# A helical minibinder against a Vagococcus DNA replication protein

The target was a DNA replication protein from Vagococcus, possibly a single domain of it. Its binding site was a mostly helical surface, with hydrophobic and small polar side chains bordered by loops and charged residues.

Target sequence: MKRKELSIIETSVVCMIPRGKDKKIPLKEITKSIGIDERSIQSVISRLIMIHGIPICASRGINSDNGFYIPINEKERSEGLRSIKMQTVNMTERIQSVEAANLNTWNEGLIYNYQESLGV

Starting binder, 65 residues: QKMSKKELLRLIRKLFKKIRRIREEASSSSGSGSSSELEKEFRKAAKELFKVLRMLERENEEQAQ

Here is the predicted structure of the unmutated complex.
């Protein structure tokens, strides 16, 4: 595989991302340091992974506060991929369920619960 | 002396602000400065940025060890 030259922004992002799951950098620190929006930084990170093969993982977090790190061993890599792998399985199952449904009869035999409360 | 990770990130932020100002000045057409002078300033700022980025990468590498 040919070596690909990184842009100034791509280089900056790679250099900011720490090694090791415990050392992660929040997305907001990257956006603050480079001065571009979160969507753009996430696009950069996606290209670093997909095109340049850099093993960036995200810790489980909420929304824009995810932390990024580069795993230092197989255990950290496996941990970093677990959530994405589970999401992938769930999406595949969702696709298969929609594909398998009978578009003419899918609603037959449903029992609707009209008494369900707000608190579920 | 050895700069902290937070100080390195602040310096990166300052350098990106400088790069943005240079790019804005270059795009404002035939301004007071020549494009040769702005190119020199850009290369200087980029060189400084790469020095800081290498320091940050080294710091991240040391902390992983």
């Amino acid at each position: 595989m040919k070596r690909k030259e990184l842009s100034i922004i791509e280089t900056s992002v790679v250099c900011m991302i720490p090694r090791g799951k415990d050392k992660k950098i929040p997305l907001k620190e990257i956006t603050k340091s480079i001065g571009i929006d979160e969507r753009s930084i996430q696009s950069v990170i996606s290209r670093l992974i997909m095109i340049h093969g850099i093993p960036i993982c995200a810790s489980r977090g909420i929304n824009s506060d995810n932390g990024f790190y580069i795993p230092i061993n197989e255990k950290e890599r496996s941990e970093g991929l677990r959530s994405i792998k589970m999401q992938t399985v769930n999406m595949t199952e969702r696709i298969q369920s929609v594909e398998a449904a009978n578009l003419n009869t899918w609603n037959e035999g449903l029992i609707y619960n009209y008494q369900e409360s707000l608190g579920v | 002396q050895k700069m902290s990770k937070k100080e390195l990130l602040r310096l990166i932020r300052k350098l990106f602000k400088k790069i943005r100002r240079i790019r804005e000045e270059a795009s404002s057409s035939s301004g007071s400065g020549s494009s040769s002078e702005l190119e020199k300033e850009f290369r200087k700022a980029a060189k400084e940025l790469f020095k800081v980025l290498r320091m940050l990468e080294r710091e991240n590498e040391e902390q992983a060890q």

All structures and binding effects described here were predicted by a model, and none should be taken as an experimental result.

The binder met the site with two helices. On the first, Leu9 and Ile12 lay against target Met16, Arg13 against Lys32 and Ser33, and Phe16 against Ser12 and Ile34, while Arg20 reached the backbone of Ile34. The second helix followed the target from Ile8 past Cys15 to the loop at Pro18 and Arg19. Each candidate carried one mutation and was compared with the parent sequence, meaning the best design at that point.

## The hydrophobic faces of the two helices

In the variant with binder Phe16 changed to Met, predicted recognition of the target was poorer. The phenyl ring had rested on target Ser12 and Ile34, whereas the methionine candidate could not be placed reliably. Methionine is hydrophobic too, but its flexible chain may have been a poor substitute for a broad, rigid ring.

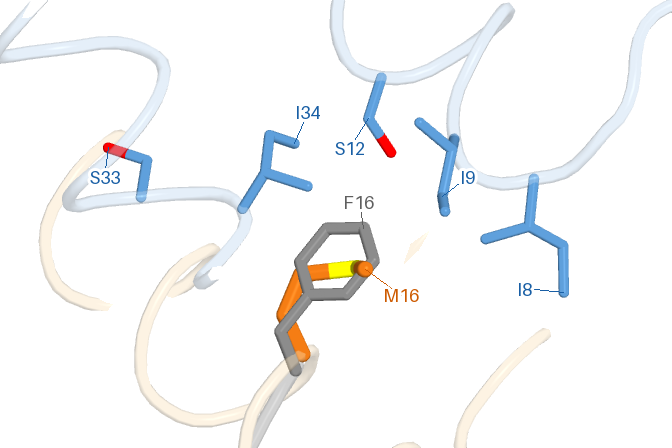
Binder Phe16 to Met, with the old side chain in gray, the new one in orange, and target Ile8, Ile9, Ser12, Ser33 and Ile34 in blue. In every panel, a dashed line is a polar contact in that particular model; the text follows the consensus of the predictions, so the two can differ.

The candidate carrying Phe16 to Leu was classed as affinity-lowering in the prediction. Its position on the target was also uncertain. Leucine is shorter than phenylalanine and is not flat, so it plausibly could not span target Ser12 and Ile34 as the ring had.

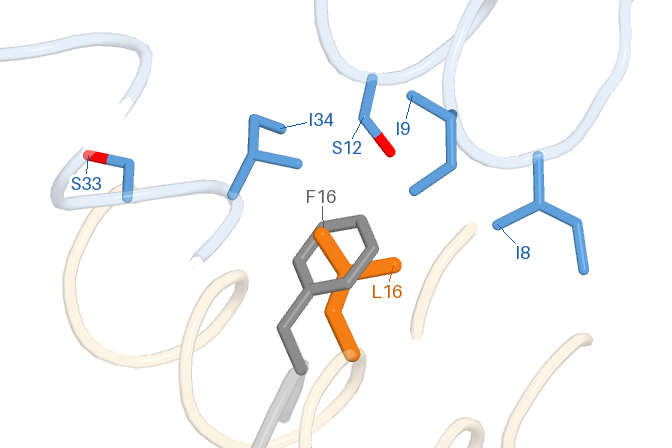
Binder Phe16 to Leu, shown with target Ser12, Ile34 and their neighbors.

With Leu9 changed to Asn, computed affinity for the target went down. Leu9 had made a nonpolar contact with target Met16, and no dependable complex emerged without it. Asparagine is similar in size, but its amide needs hydrogen-bond partners, which a methionine side chain probably could not adequately supply.

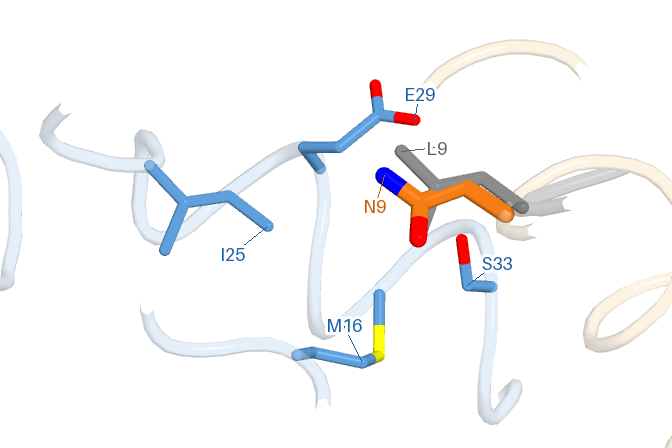
Binder Leu9 to Asn beside target Met16, Ile25, Glu29 and Ser33.

On the second helix, Leu53 was changed to Met. Relative to the parent sequence, predicted affinity was lowered. Leu53 had nestled among target Thr11, Ser12 and Cys15, while the variant's placement was unresolved. A compact, branched side chain may have fitted these small residues better than a longer, more mobile one.

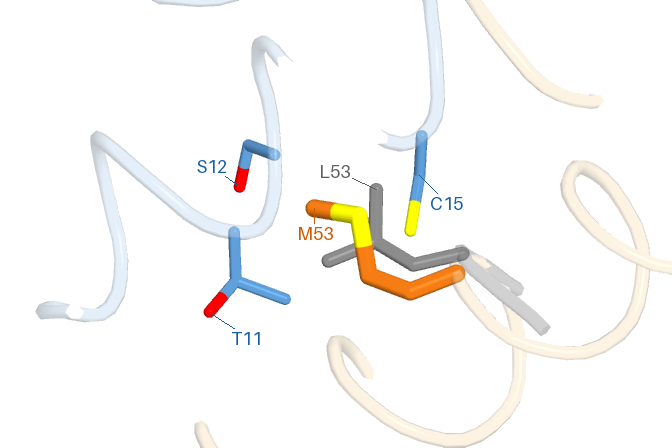
Binder Leu53 to Met with target Thr11, Ser12 and Cys15.

## The rim of the site and the surface around target Met16

In the Gln63 to Lys variant, modelled recognition of the target was weaker. Gln63, near the binder's C terminus, had only grazed target Lys23. Repulsion between the two lysines was a possible cause, but the candidate gave no trustworthy arrangement in which to check it.

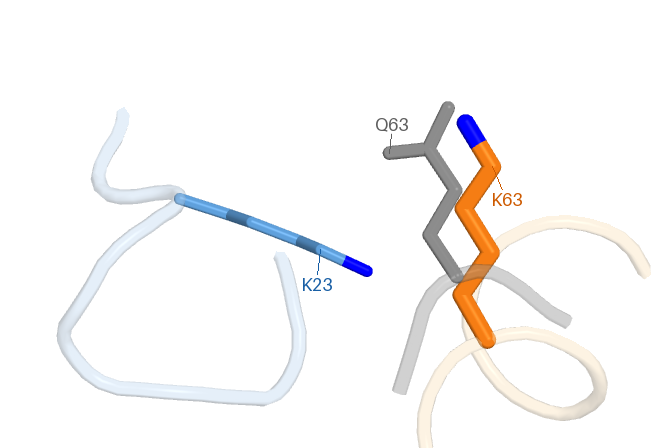
Binder Gln63 to Lys near target Lys23.

The mutation Arg20 to Pro was predicted to be strongly affinity-lowering. Arg20 had formed a hydrogen bond with the backbone of target Ile34, and the proline variant had no well-defined binding mode. Proline cannot donate a hydrogen bond from either its side chain or its backbone, so it probably both removed that contact and distorted the first helix.

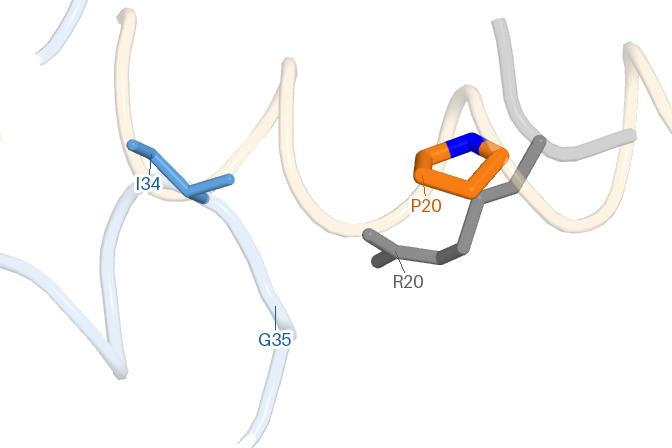
Binder Arg20 to Pro, overlaid on the parent's pose, with target Ile34 and Gly35.

With Glu61 changed to Tyr, expected affinity held about steady. Both side chains merely brushed target Arg19, which may explain why exchanging a negative charge for an aromatic ring mattered so little. The parent sequence kept Glu61.

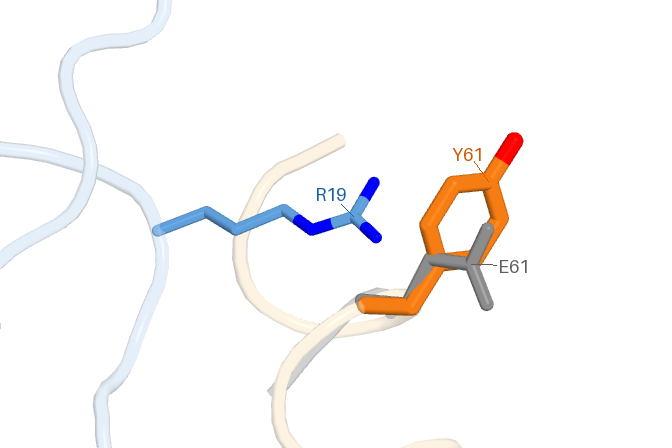
Binder Glu61 to Tyr near target Arg19.

Next came Ile12 to Arg. Relative to the parent sequence, computed affinity was greatly lowered. Ile12 had leaned on target Met16, and the model could not settle on a complex for the variant. Arginine likely brought a long, charged group into a largely nonpolar space, where giving up its surrounding water would be costly.

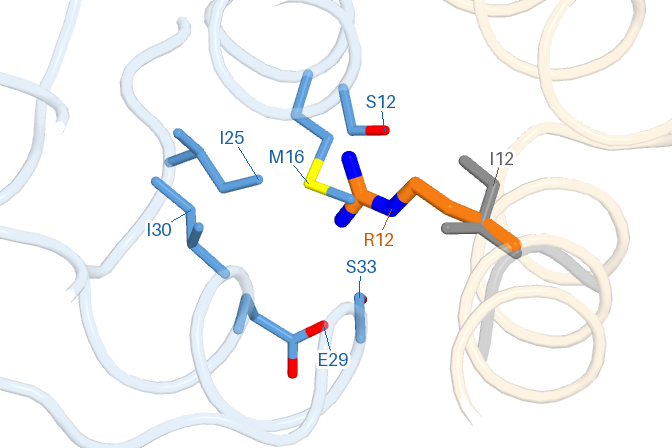
Binder Ile12 to Arg, overlaid on the parent's pose, with target Ser12, Met16, Ile25, Glu29, Ile30 and Ser33.

## The target loops at Ile34 and Arg19

In the Arg20 to His variant, predicted recognition of the target was better. Histidine preserved the hydrogen bond to the backbone of target Ile34, and binder Phe16, one helical turn away, gained a contact with target Ile9. Making the same bond with a shorter, less flexible side chain may have let the helix sit more snugly. This candidate became the parent sequence.

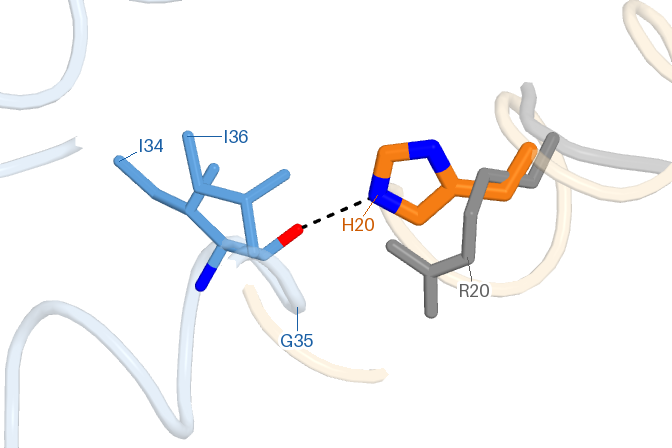
Binder Arg20 to His with target Ile34, Gly35 and Ile36.

The mutation Glu57 to Trp was computed to be strongly affinity-enhancing. Glu57 had formed a salt bridge with target Arg19, whereas tryptophan lay against both Arg19 and Cys15. Binder Asn60 also shifted its packing from target Pro18 to Arg19. An exposed salt bridge often contributes little because water competes for both charges, and a broad indole covering the arginine and cysteine plausibly offered more. Trp57 was carried forward with His20.

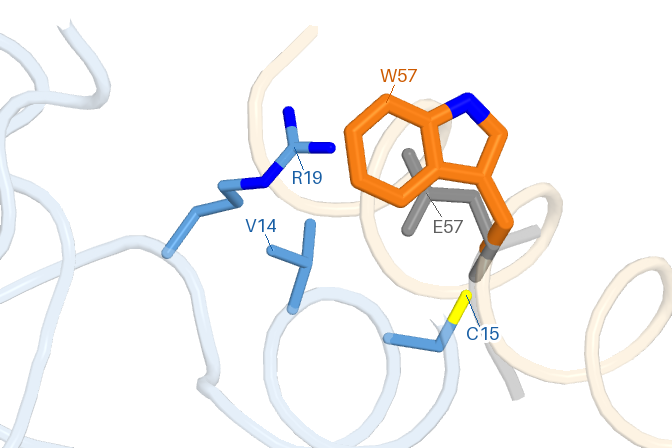
Binder Glu57 to Trp with target Val14, Cys15 and Arg19.

With Asn60 changed to Thr, predicted affinity fell sharply. Asn60 had hydrogen-bonded to the backbone of target Cys15 and touched Arg19, but the threonine candidate could not be positioned with any certainty. Its hydroxyl sits closer to the main chain than the asparagine amide and may have fallen short of that bond. Its branching is also unfavorable in helices.

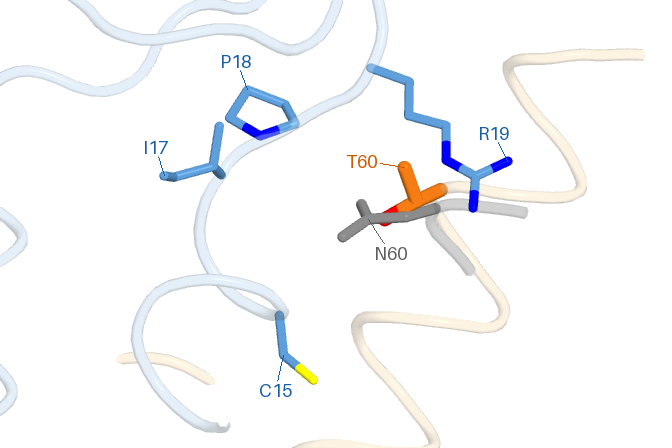
Binder Asn60 to Thr with target Cys15, Ile17, Pro18 and Arg19.

His20 was then changed to Gln. Relative to the parent sequence, modelled affinity was lowered. Glutamine made no persistent contact with the target, so the bond to the Ile34 backbone disappeared, and binder Phe16 lost touch with target Ile9. A new hydrogen bond from binder Asn60 to the backbone of target Ile17 evidently did not compensate. Glutamine can donate hydrogen bonds, which suggested that the geometry of the donor mattered here.

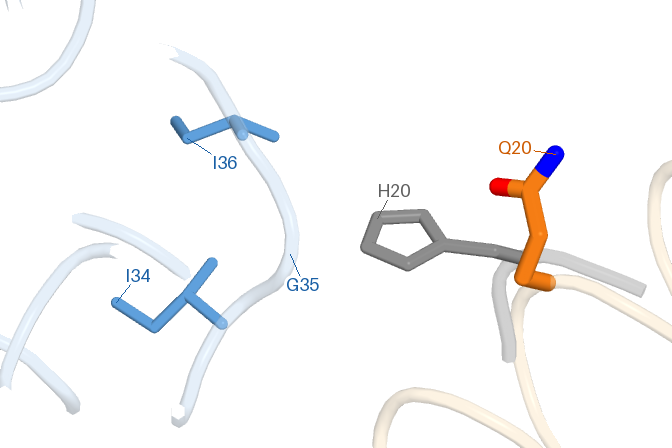
Binder His20 to Gln with target Ile34, Gly35 and Ile36.

## The patch around target Ile8 and Ser12

In the Leu49 to Tyr variant, predicted recognition of the target was far poorer. Leu49 had sat against target Ile8, and the variant yielded no reliable bound structure. Tyrosine may have been too long for the space, or may have buried its hydroxyl without a partner.

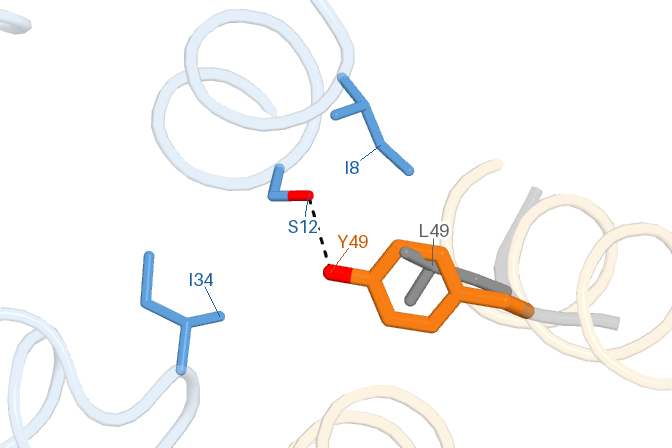
Binder Leu49 to Tyr with target Ile8, Ser12 and Ile34.

Phe16 to Leu, now made in the parent containing His20 and Trp57, was predicted to be strongly affinity-lowering. Phenylalanine had reached target Ile9, Ser12 and Ile34, but leucine retained only Ile34. Binder His20 also lost its bond to the target backbone, and binder Leu49 left target Ile8, although binder Phe42 gained a contact there. These wider changes suggested that the ring helped set the position of both helices.

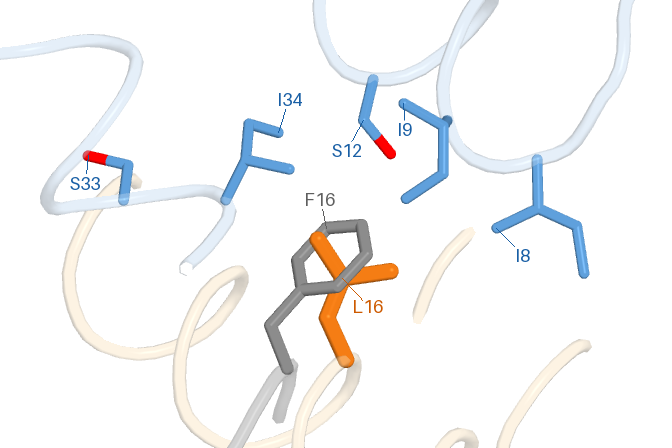
Binder Phe16 to Leu amid target Ile8, Ile9, Ser12, Ser33 and Ile34.

With Ala46 changed to Leu, computed affinity stayed roughly level. Alanine had scarcely reached target Ile8. Leucine made a full contact with it, but binder Leu49 lost its own, so one hydrophobic contact appeared simply to replace another. The mutation was not retained.

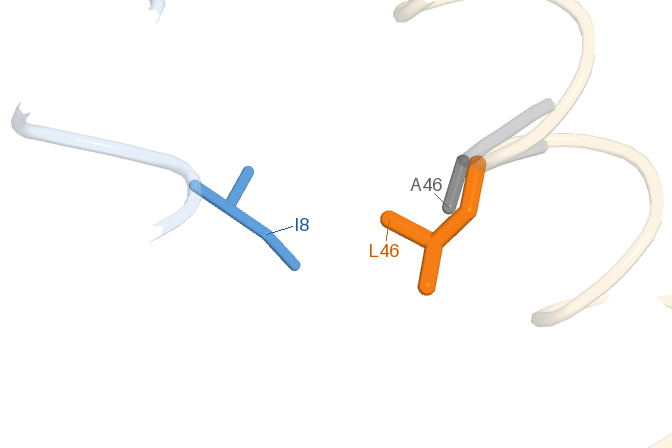
Binder Ala46 to Leu beside target Ile8.

Another candidate changed Phe16 to Gly. Relative to the parent sequence, expected affinity was much lower. Glycine left no side chain to cover target Ile9, Ser12 and Ile34, and no convincing complex was found. The lost packing was probably compounded by glycine's tendency to loosen a helix.

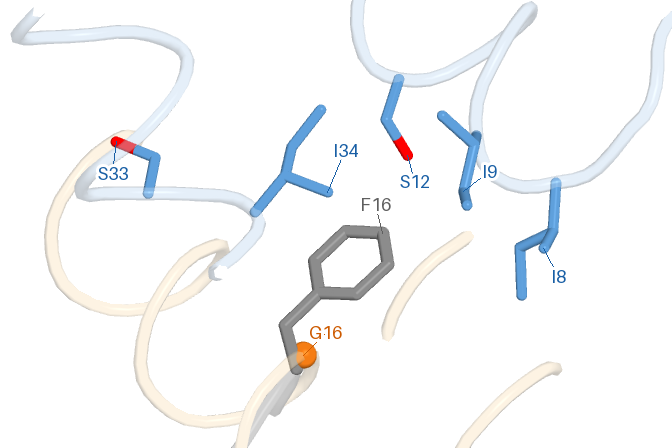
Binder Phe16 to Gly, overlaid on the parent's pose, with target Ile9, Ser12, Ile34 and their neighbors.

## Along the first helix, facing target Met16, Lys32 and Ser12

In the Lys5 to Arg variant, modelled recognition of the target was better. Lysine had only skimmed target Met16 and Pro18, while arginine formed a hydrogen bond to the backbone of Met16. Its longer reach and planar array of donors likely made the backbone carbonyl easier to engage. Arg5 joined His20 and Trp57 in the parent sequence.

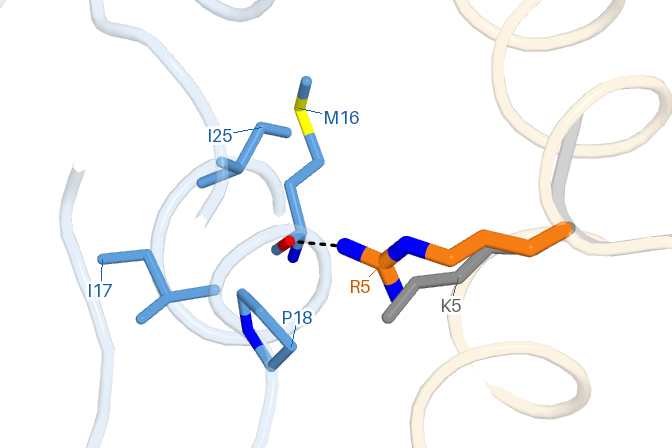
Binder Lys5 to Arg with target Met16, Ile17, Pro18 and Ile25.

The mutation Arg13 to Glu was predicted to be roughly affinity-preserving. It removed a positive charge from the vicinity of target Lys32 and kept the packing against Lys32 and Ser33, but no salt bridge formed. The contacts did not explain why relieving the like-charge pairing brought no clear gain, though screening by water was one possibility. Arg13 stayed in the parent.

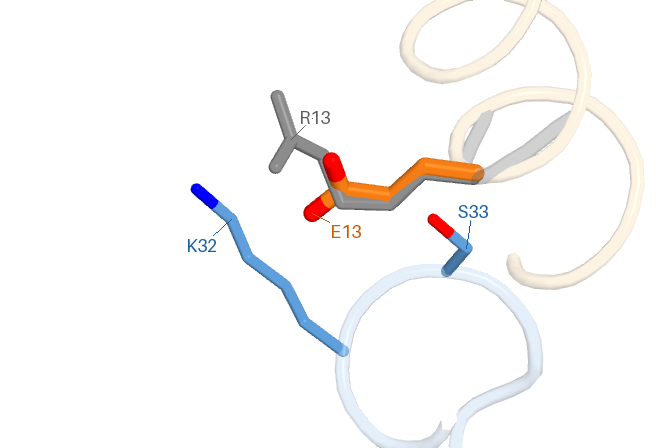
Binder Arg13 to Glu beside target Lys32 and Ser33.

With Phe16 changed to Tyr, predicted affinity was about unchanged. The ring still rested on target Ser12 and Ile34, though no longer on Ile9, and tyrosine added hydrogen bonds to Ser12 and the backbone of Ile8. Those bonds may only have repaid the lost packing and the cost of stripping water from the hydroxyl. The parent kept Phe16.

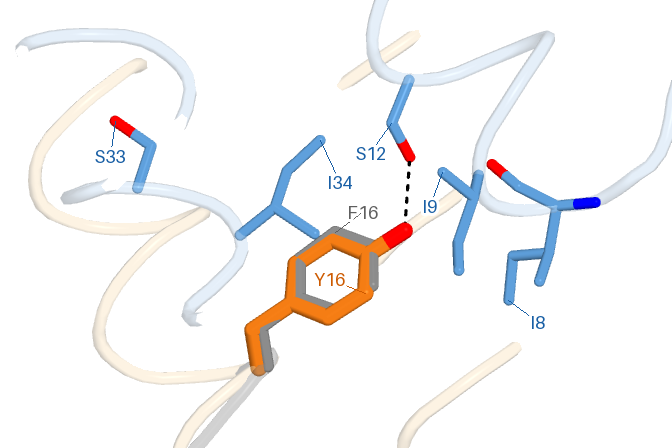
Binder Phe16 to Tyr with target Ile8, Ile9, Ser12, Ser33 and Ile34.

## The interface as a whole

The best design combined Lys5 to Arg, Arg20 to His and Glu57 to Trp. It was predicted to bind far better than the starting binder, and its interface was modelled with confidence.

Final binder: QKMSRKELLRLIRKLFKKIHRIREEASSSSGSGSSSELEKEFRKAAKELFKVLRMLWRENEEQAQ

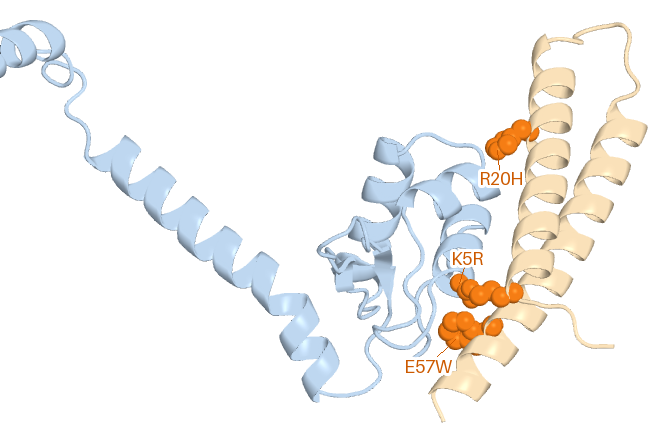
The final complex, with the target in pale blue, the binder in pale orange, and side chains that differ from the start as orange spheres.

At the center of the interface, the predictions favored closely fitted hydrophobic side chains. Binder position 16 called for an aromatic ring over target Ser12 and Ile34, with Phe and Tyr about equal and Met, Leu and Gly all poorer. Leucine was preferred to the one alternative tried at each of positions 9, 49 and 53. Binder Phe50 and Leu56 completed this face, but neither was varied.

Around that center, the predictions favored side chains able to hydrogen-bond to the target backbone: binder Arg5 to Met16, His20 to Ile34 and Asn60 to Cys15. The largest predicted gain came from placing Trp57 against target Cys15 and Arg19. In the final model, binder Gln63 also hydrogen-bonded to target Lys23, and Glu61 formed a salt bridge with target Arg19, although Tyr had been tolerated at position 61 in the starting design. Binder positions 13 and 46 each tolerated the substitution tried.

The predictions argued against proline at binder position 20 or glycine at 16, a polar Asn at 9 or charged Arg at 12, a bulky Tyr at 49, and Lys at 63 beside target Lys23. They also disfavored seemingly mild exchanges, such as Met at 53, Gln at 20 and Thr at 60, which suggested that this target rewarded the shape and reach of a side chain as well as its chemical class.